Design review of a minibinder against arsenite methyltransferase

The target is arsenite methyltransferase from the Patescibacteria group.

Target sequence: MAFIDPQKNIEQFGLEKGMMIADLGVGSGFYTISASKKVGEEGRVYAIDVQKNLLEKLQKQAETERIFNIEYIWGDVEKLGGTRLADSSVDAIILSNILFQIENKEALASETKRILRPNGRVLVVDWSDSFNNIGPAKEMVFNEQQAEDFFINKEFVIVKKIEAGENHYGIIFRKK

Starting binder sequence: SDSALVPIFPERIAAARRNADGPEEFAALTIASALELLQRARSREVKQQILDRMADALPPATESVVNTFRFKFLR

Every structure described here, and every gain, loss or tie in binding, is a computed estimate rather than a measurement.

Round 1 makes the substitution A55→D in binder helix 3, where alanine only grazes target S28 and K57. The result is predicted to grip the target more firmly than the starting design. Aspartate hydrogen-bonds to S28 and forms a salt bridge with K57, so its short, acidic side chain seems well matched to this polar, positive spot. The variant becomes the parent, the leading design on which further substitutions are made.

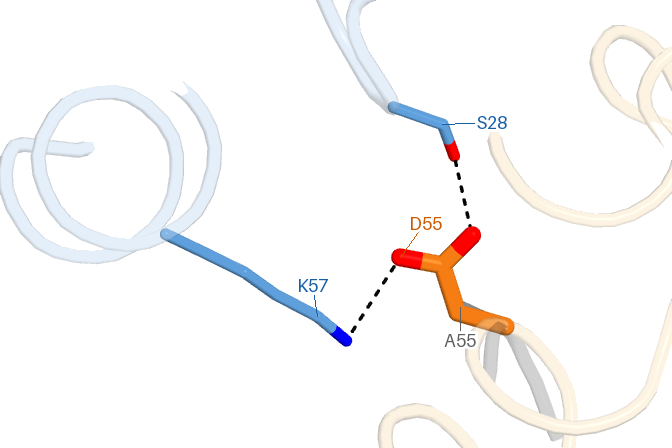
A55→D beside target S28 and K57, with the old side chain gray, the new one orange and target residues blue. Each close-up shows one of several predicted models, with close polar atoms joined by dashes; the text goes by what most predictions agree on, which may be fewer bonds.

Round 2 tries V66→L + K72→Q in helix 4. The valine brushes target S28, and the lysine hydrogen-bonds to the backbone of target N133 and G135. Predicted affinity sinks below the parent's. Leucine adds no contact, glutamine keeps only the G135 bond, and binder E63 and N67 lose bonds to the target backbone. Either substitution could be responsible.

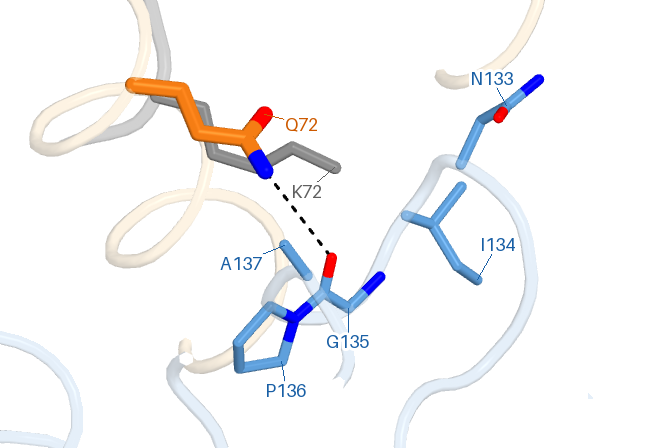
K72→Q beside the target loop from N133 to A137.

Round 3 tests A28→S in helix 2, where alanine lightly touches target M1. The change leaves modelled affinity about where it was. Serine meets M1 just as lightly, and although binder I31 now rests against that residue, the new hydroxyl apparently finds no partner. The parent stays.

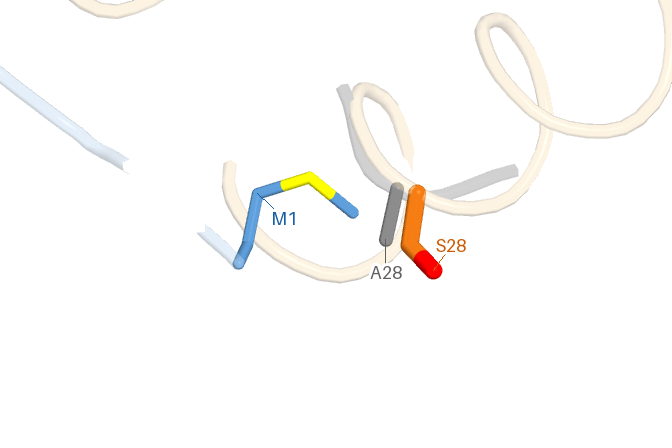
A28→S beside target M1.

Round 4 makes A61→S in the loop before helix 4. The alanine lies against target A2 and forms backbone hydrogen bonds with target F3 and I4. The resulting binder is expected to hold the target more firmly than the parent. Serine keeps the same contacts, while binder A27 gains contact with target M1 and binder S64 loses target I4. These shifts do not clearly explain the gain. S61 is carried forward.

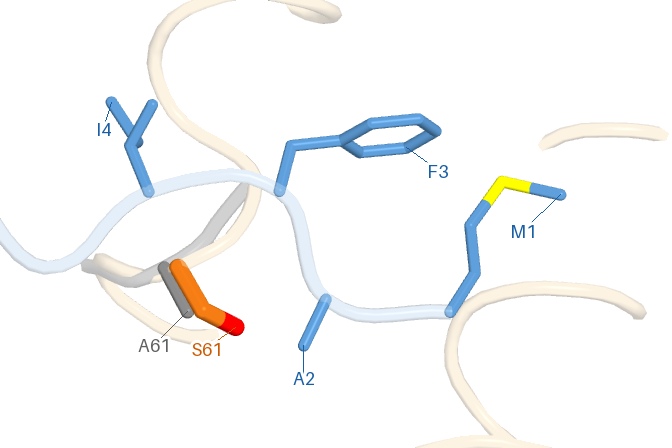
A61→S beside target M1, A2, F3 and I4.

Round 5 combines V65→N + V66→E. Binder V65 sits against target F3, W127 and I134, while V66 skims target S28. Computed affinity falls far below the parent's. The variant cannot be placed reliably on the target, so its contacts are unknown. Putting a polar amide in a hydrophobic patch is a plausible cause, but the glutamate may matter as much.

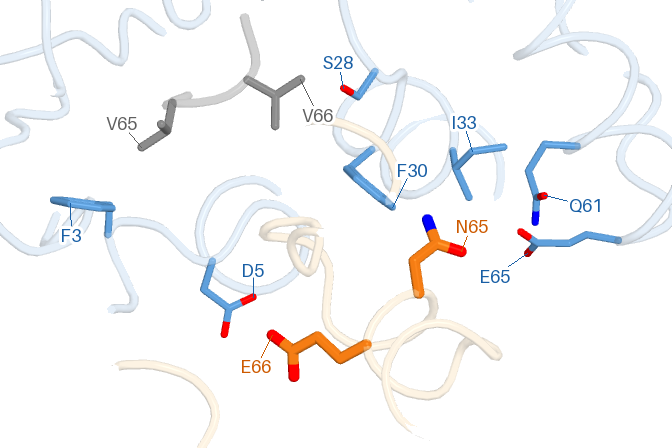
V65→N + V66→E laid onto the parent's pose, with target residues including F3, S28 and F30.

Round 6 tries Q48→Y in helix 3, where glutamine just reaches target N53. The change makes little difference to predicted affinity. Tyrosine only brushes target Q51 and N53, probably too far out to bury its ring, and a new salt bridge from binder D52 to target K57 brings no evident benefit. Q48 stays.

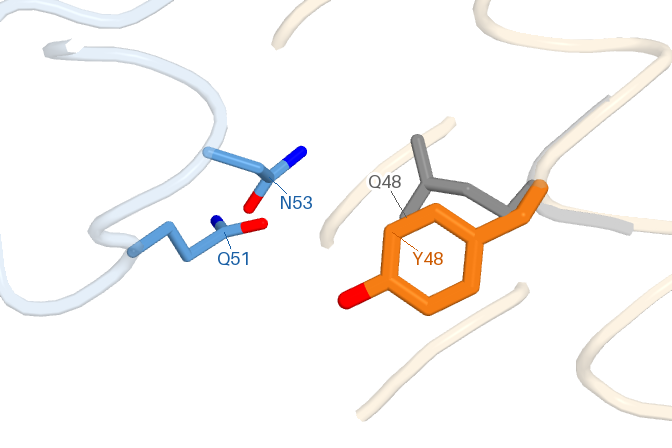
Q48→Y beside target Q51 and N53.

Round 7 places L35→K in helix 2, where leucine has no lasting contact with the target. This binder is modelled to grip about as firmly as the parent. Lysine approaches target N132 and N133, apparently too loosely to help, and is not kept.

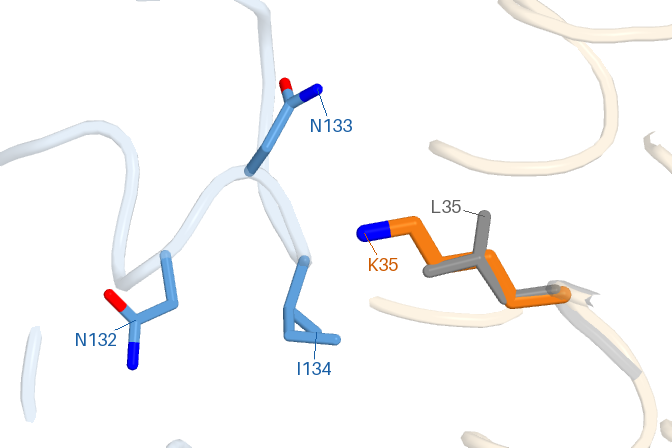
L35→K beside target N132, N133 and I134.

Round 8 pairs D56→Y + S64→Y. The aspartate forms a salt bridge with target K57, and the serine nestles against target W127 and H168, hydrogen-bonding to the latter. Predicted affinity drops far below the parent's. Binder Y56 loses steady contact with the target, while Y64 spreads onto target F3 and I4 and trades the H168 bond for one to the I4 backbone. The binder shifts, and helix 2 loses contacts with target M1. Both the missing charge pair and crowding at position 64 could contribute.

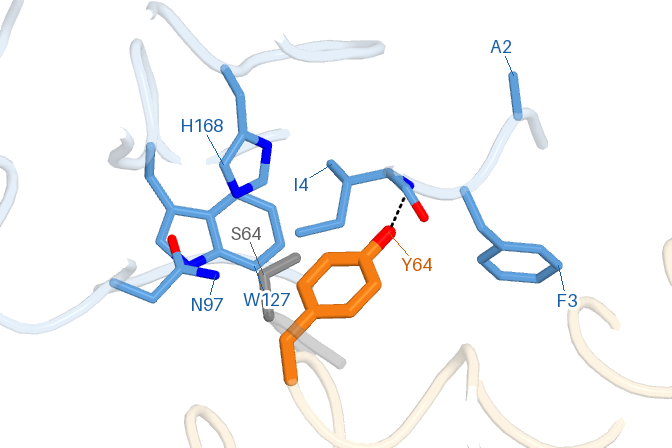
S64→Y among target F3, I4, W127 and H168.

Round 9 brings L35→R + N67→T. The leucine has no regular target partner, while the asparagine hydrogen-bonds to the backbone of target S28. Together the changes increase predicted affinity. Arginine bonds to the backbone of target N132 and N133, and binder K72 now leans on target P136. Threonine gives up the S28 bond and sits lightly by target G27, N97 and Q101. Arginine's broad set of hydrogen-bond donors may engage the target loop better than lysine did, but neither substitution is tested alone. Both enter the parent.

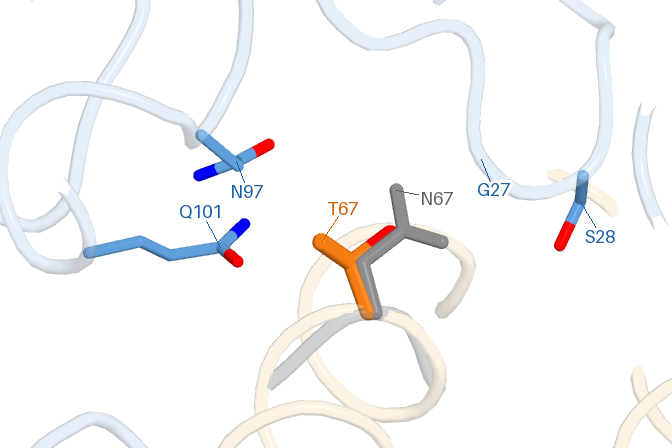
N67→T beside target G27, S28, N97 and Q101.

Round 10 tests E24→D in helix 2, where glutamate lies against target M1 and bonds to it backbone to backbone. The binder is predicted to hold on about as firmly as the parent. Aspartate preserves those contacts and adds a hydrogen bond to the M1 backbone, perhaps worth little at an exposed chain end. E24 remains.

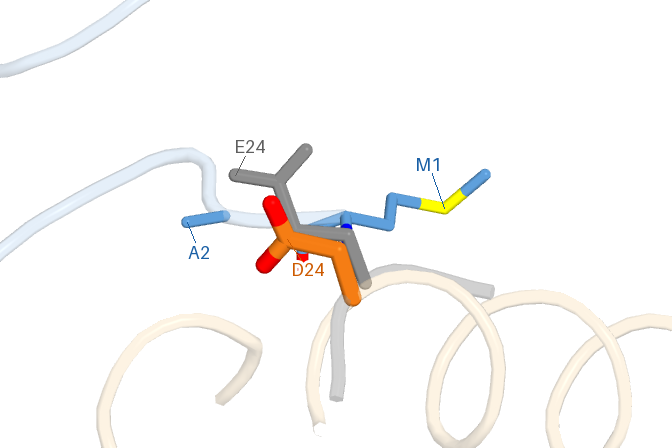
E24→D beside target M1 and A2.

Round 11 makes P60→A, at a binder loop residue resting on target P6 and F30. Computed affinity stays roughly level with the parent's. Alanine touches the same residues, suggesting that a small nonpolar side chain is enough. The parent keeps its proline.

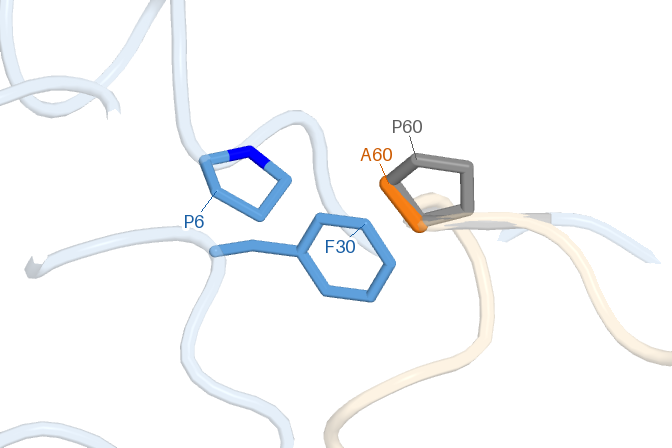
P60→A beside target P6 and F30.

Round 12 tries V66→S alone, at the valine that grazes target S28. The change sharply decreases predicted affinity. Serine grazes S28 too, but binder D55 loses its salt bridge to target K57, binder E63 its bond to the S28 backbone, and binder A28 its contact with target M1. New contacts from binder D52 and T67 do not compensate. Valine may support the binder's own packing and so position its neighbours, which would also fit the losses in rounds 2 and 5.

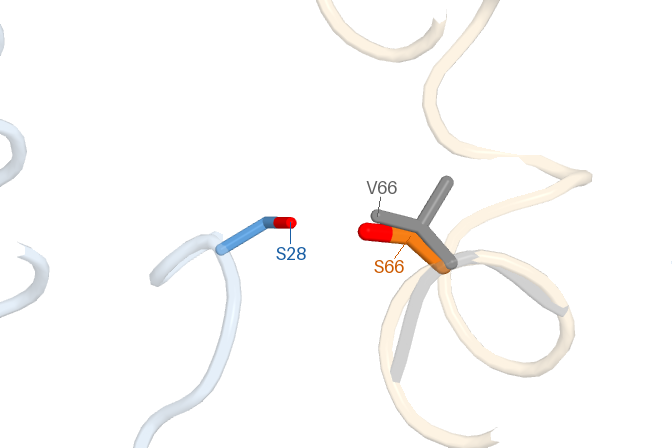
V66→S beside target S28.

Round 13 combines E63→D + V65→F. The glutamate hydrogen-bonds to the backbone of target S28 and G29 and lies along S28 and F30, while the valine meets target F3, W127 and I134. The resulting binder is expected to grip less firmly than the parent. Aspartate retains only the F30 contact, probably being too short for the backbone bonds. Phenylalanine extends to target M1 and F131, but binder E24 and R35 lose bonds to target M1 and N132, respectively. The cost cannot be assigned to either substitution alone.

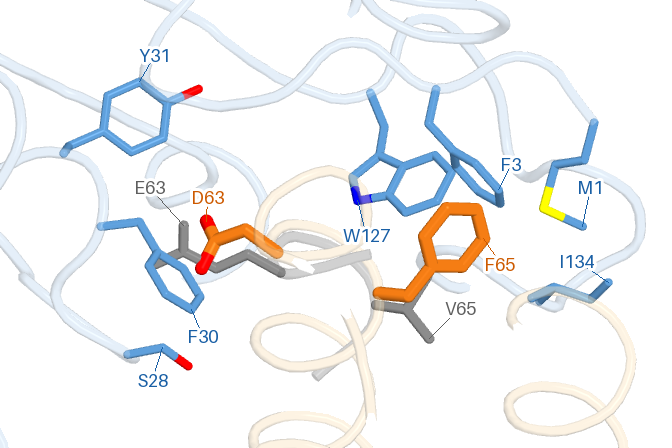
E63→D + V65→F among target F3, S28, F30, W127 and I134.

Round 14 makes E24→R, reversing the charge of a residue that rests on target M1. Modelled affinity remains about level with the parent's. Arginine keeps the backbone bond to M1 and exchanges packing there for a salt bridge with target E166. Taken with round 10, this suggests that the side chain matters little here. The parent is unchanged.

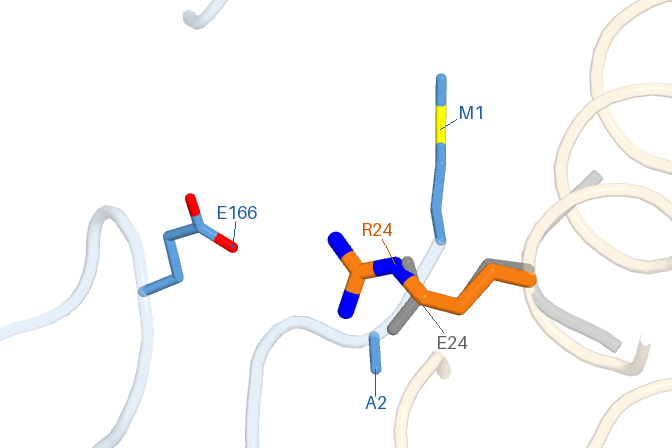
E24→R beside target M1, A2 and E166.

Round 15 tests D55→W, replacing the aspartate that bonds to target S28 and K57. The change lowers predicted affinity. Tryptophan lies against both residues but forms neither the hydrogen bond nor the salt bridge, and binder E63 loses its bond to target G29. Bulk seems a poor replacement for polar pairing here.

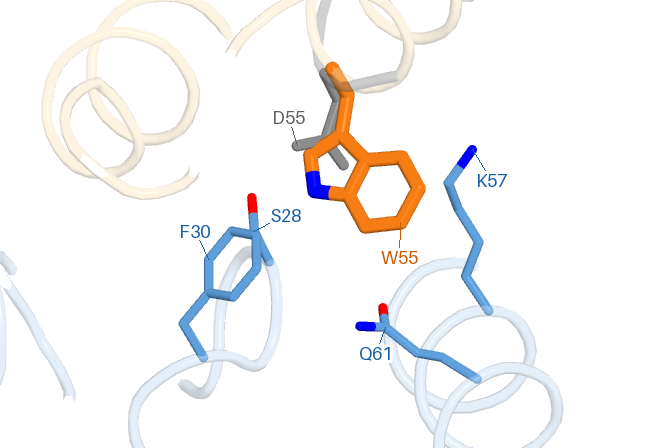
D55→W beside target S28, F30, K57 and Q61.

Round 16 tries E63→W, at the glutamate bonded to the backbone of target S28 and G29. This yields a binder computed to grip far less firmly than the parent. Tryptophan touches target I4, P6, F30, Y31, S96 and N97, but the backbone bonds are gone. As round 13 also suggests, this target loop appears to need a hydrogen-bond acceptor with glutamate's reach.

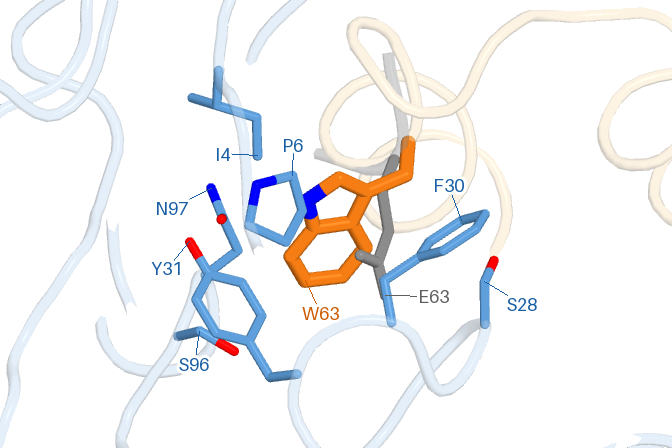
E63→W among target I4, P6, S28, F30, Y31 and N97.

Round 17 makes V65→Y, where valine sits among target F3, W127 and I134. Predicted affinity sinks far below the parent's. Tyrosine keeps those partners and hydrogen-bonds to target N167, but binder E24 loses its backbone bond to target M1, binder A28 slips off M1, and binder P60 leaves target P6. The large ring probably displaces the surrounding interface, as phenylalanine may have done.

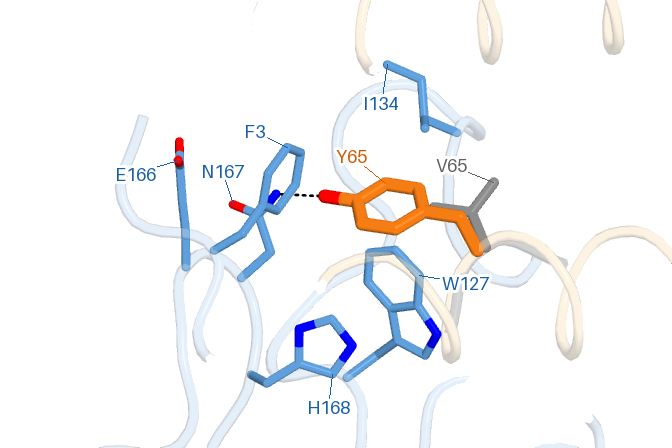
V65→Y among target F3, W127, I134 and N167.

Round 18 tests T67→H, where threonine lightly touches target G27, N97 and Q101. The change decreases modelled affinity. Histidine presses against G27 and hydrogen-bonds to Q101, while binder K72 loses contact with target P136. The ring may be too large for the site, though the contacts do not settle the cause.

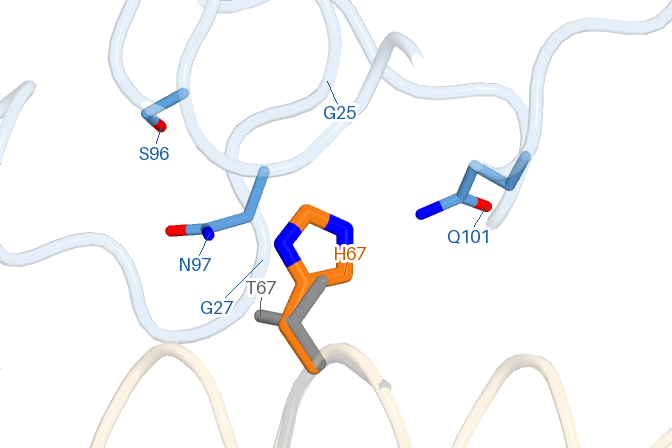
T67→H beside target G27, N97 and Q101.

The best design overall is the parent from round 9, carrying A55→D + A61→S + L35→R + N67→T. It is predicted to bind far better than the starting design, and its interface is modelled with confidence.

Final binder sequence: SDSALVPIFPERIAAARRNADGPEEFAALTIASARELLQRARSREVKQQILDRMDDALPPSTESVVTTFRFKFLR

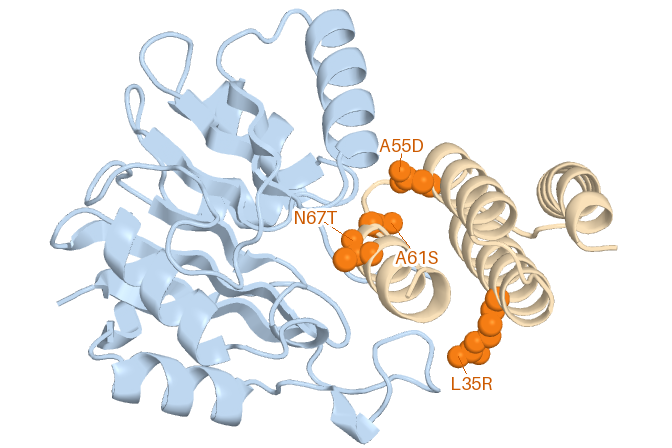
The final complex, with the target pale blue, the binder pale orange and side chains that differ from the start as orange spheres.

The predictions favor an interface built around binder helix 4. They prefer a compact hydrophobic residue at position 65 against target F3, W127 and I134, glutamate at 63 to reach the backbone of target S28 and G29, and valine at 66 despite its slight direct contact. Small polar residues at 64 and 67 also appear suitable, although 64 is changed only as part of a pair. Further along, binder T68, F69 and F71 cover a largely nonpolar target surface that includes F100, I134, P136 and M140, and binder R70 bonds to target S28, but none of these is varied.

Around that helix, the models favor aspartate at binder position 55 for target S28 and K57, and serine at 61, whose backbone pairs with the target's N-terminal segment. Paired substitutions give weaker support to an acid at 56 facing target K57, and to long basic side chains at 35 and 72 that bond to the backbone of the target's N132 to G135 loop. Binder positions 24, 28, 48 and 60 tolerate the substitutions tried. The predictions argue against polar residues at 66, and probably at 65, and against aromatic rings at 55, 63, 65 and 67, where added local contact comes with losses elsewhere in the interface.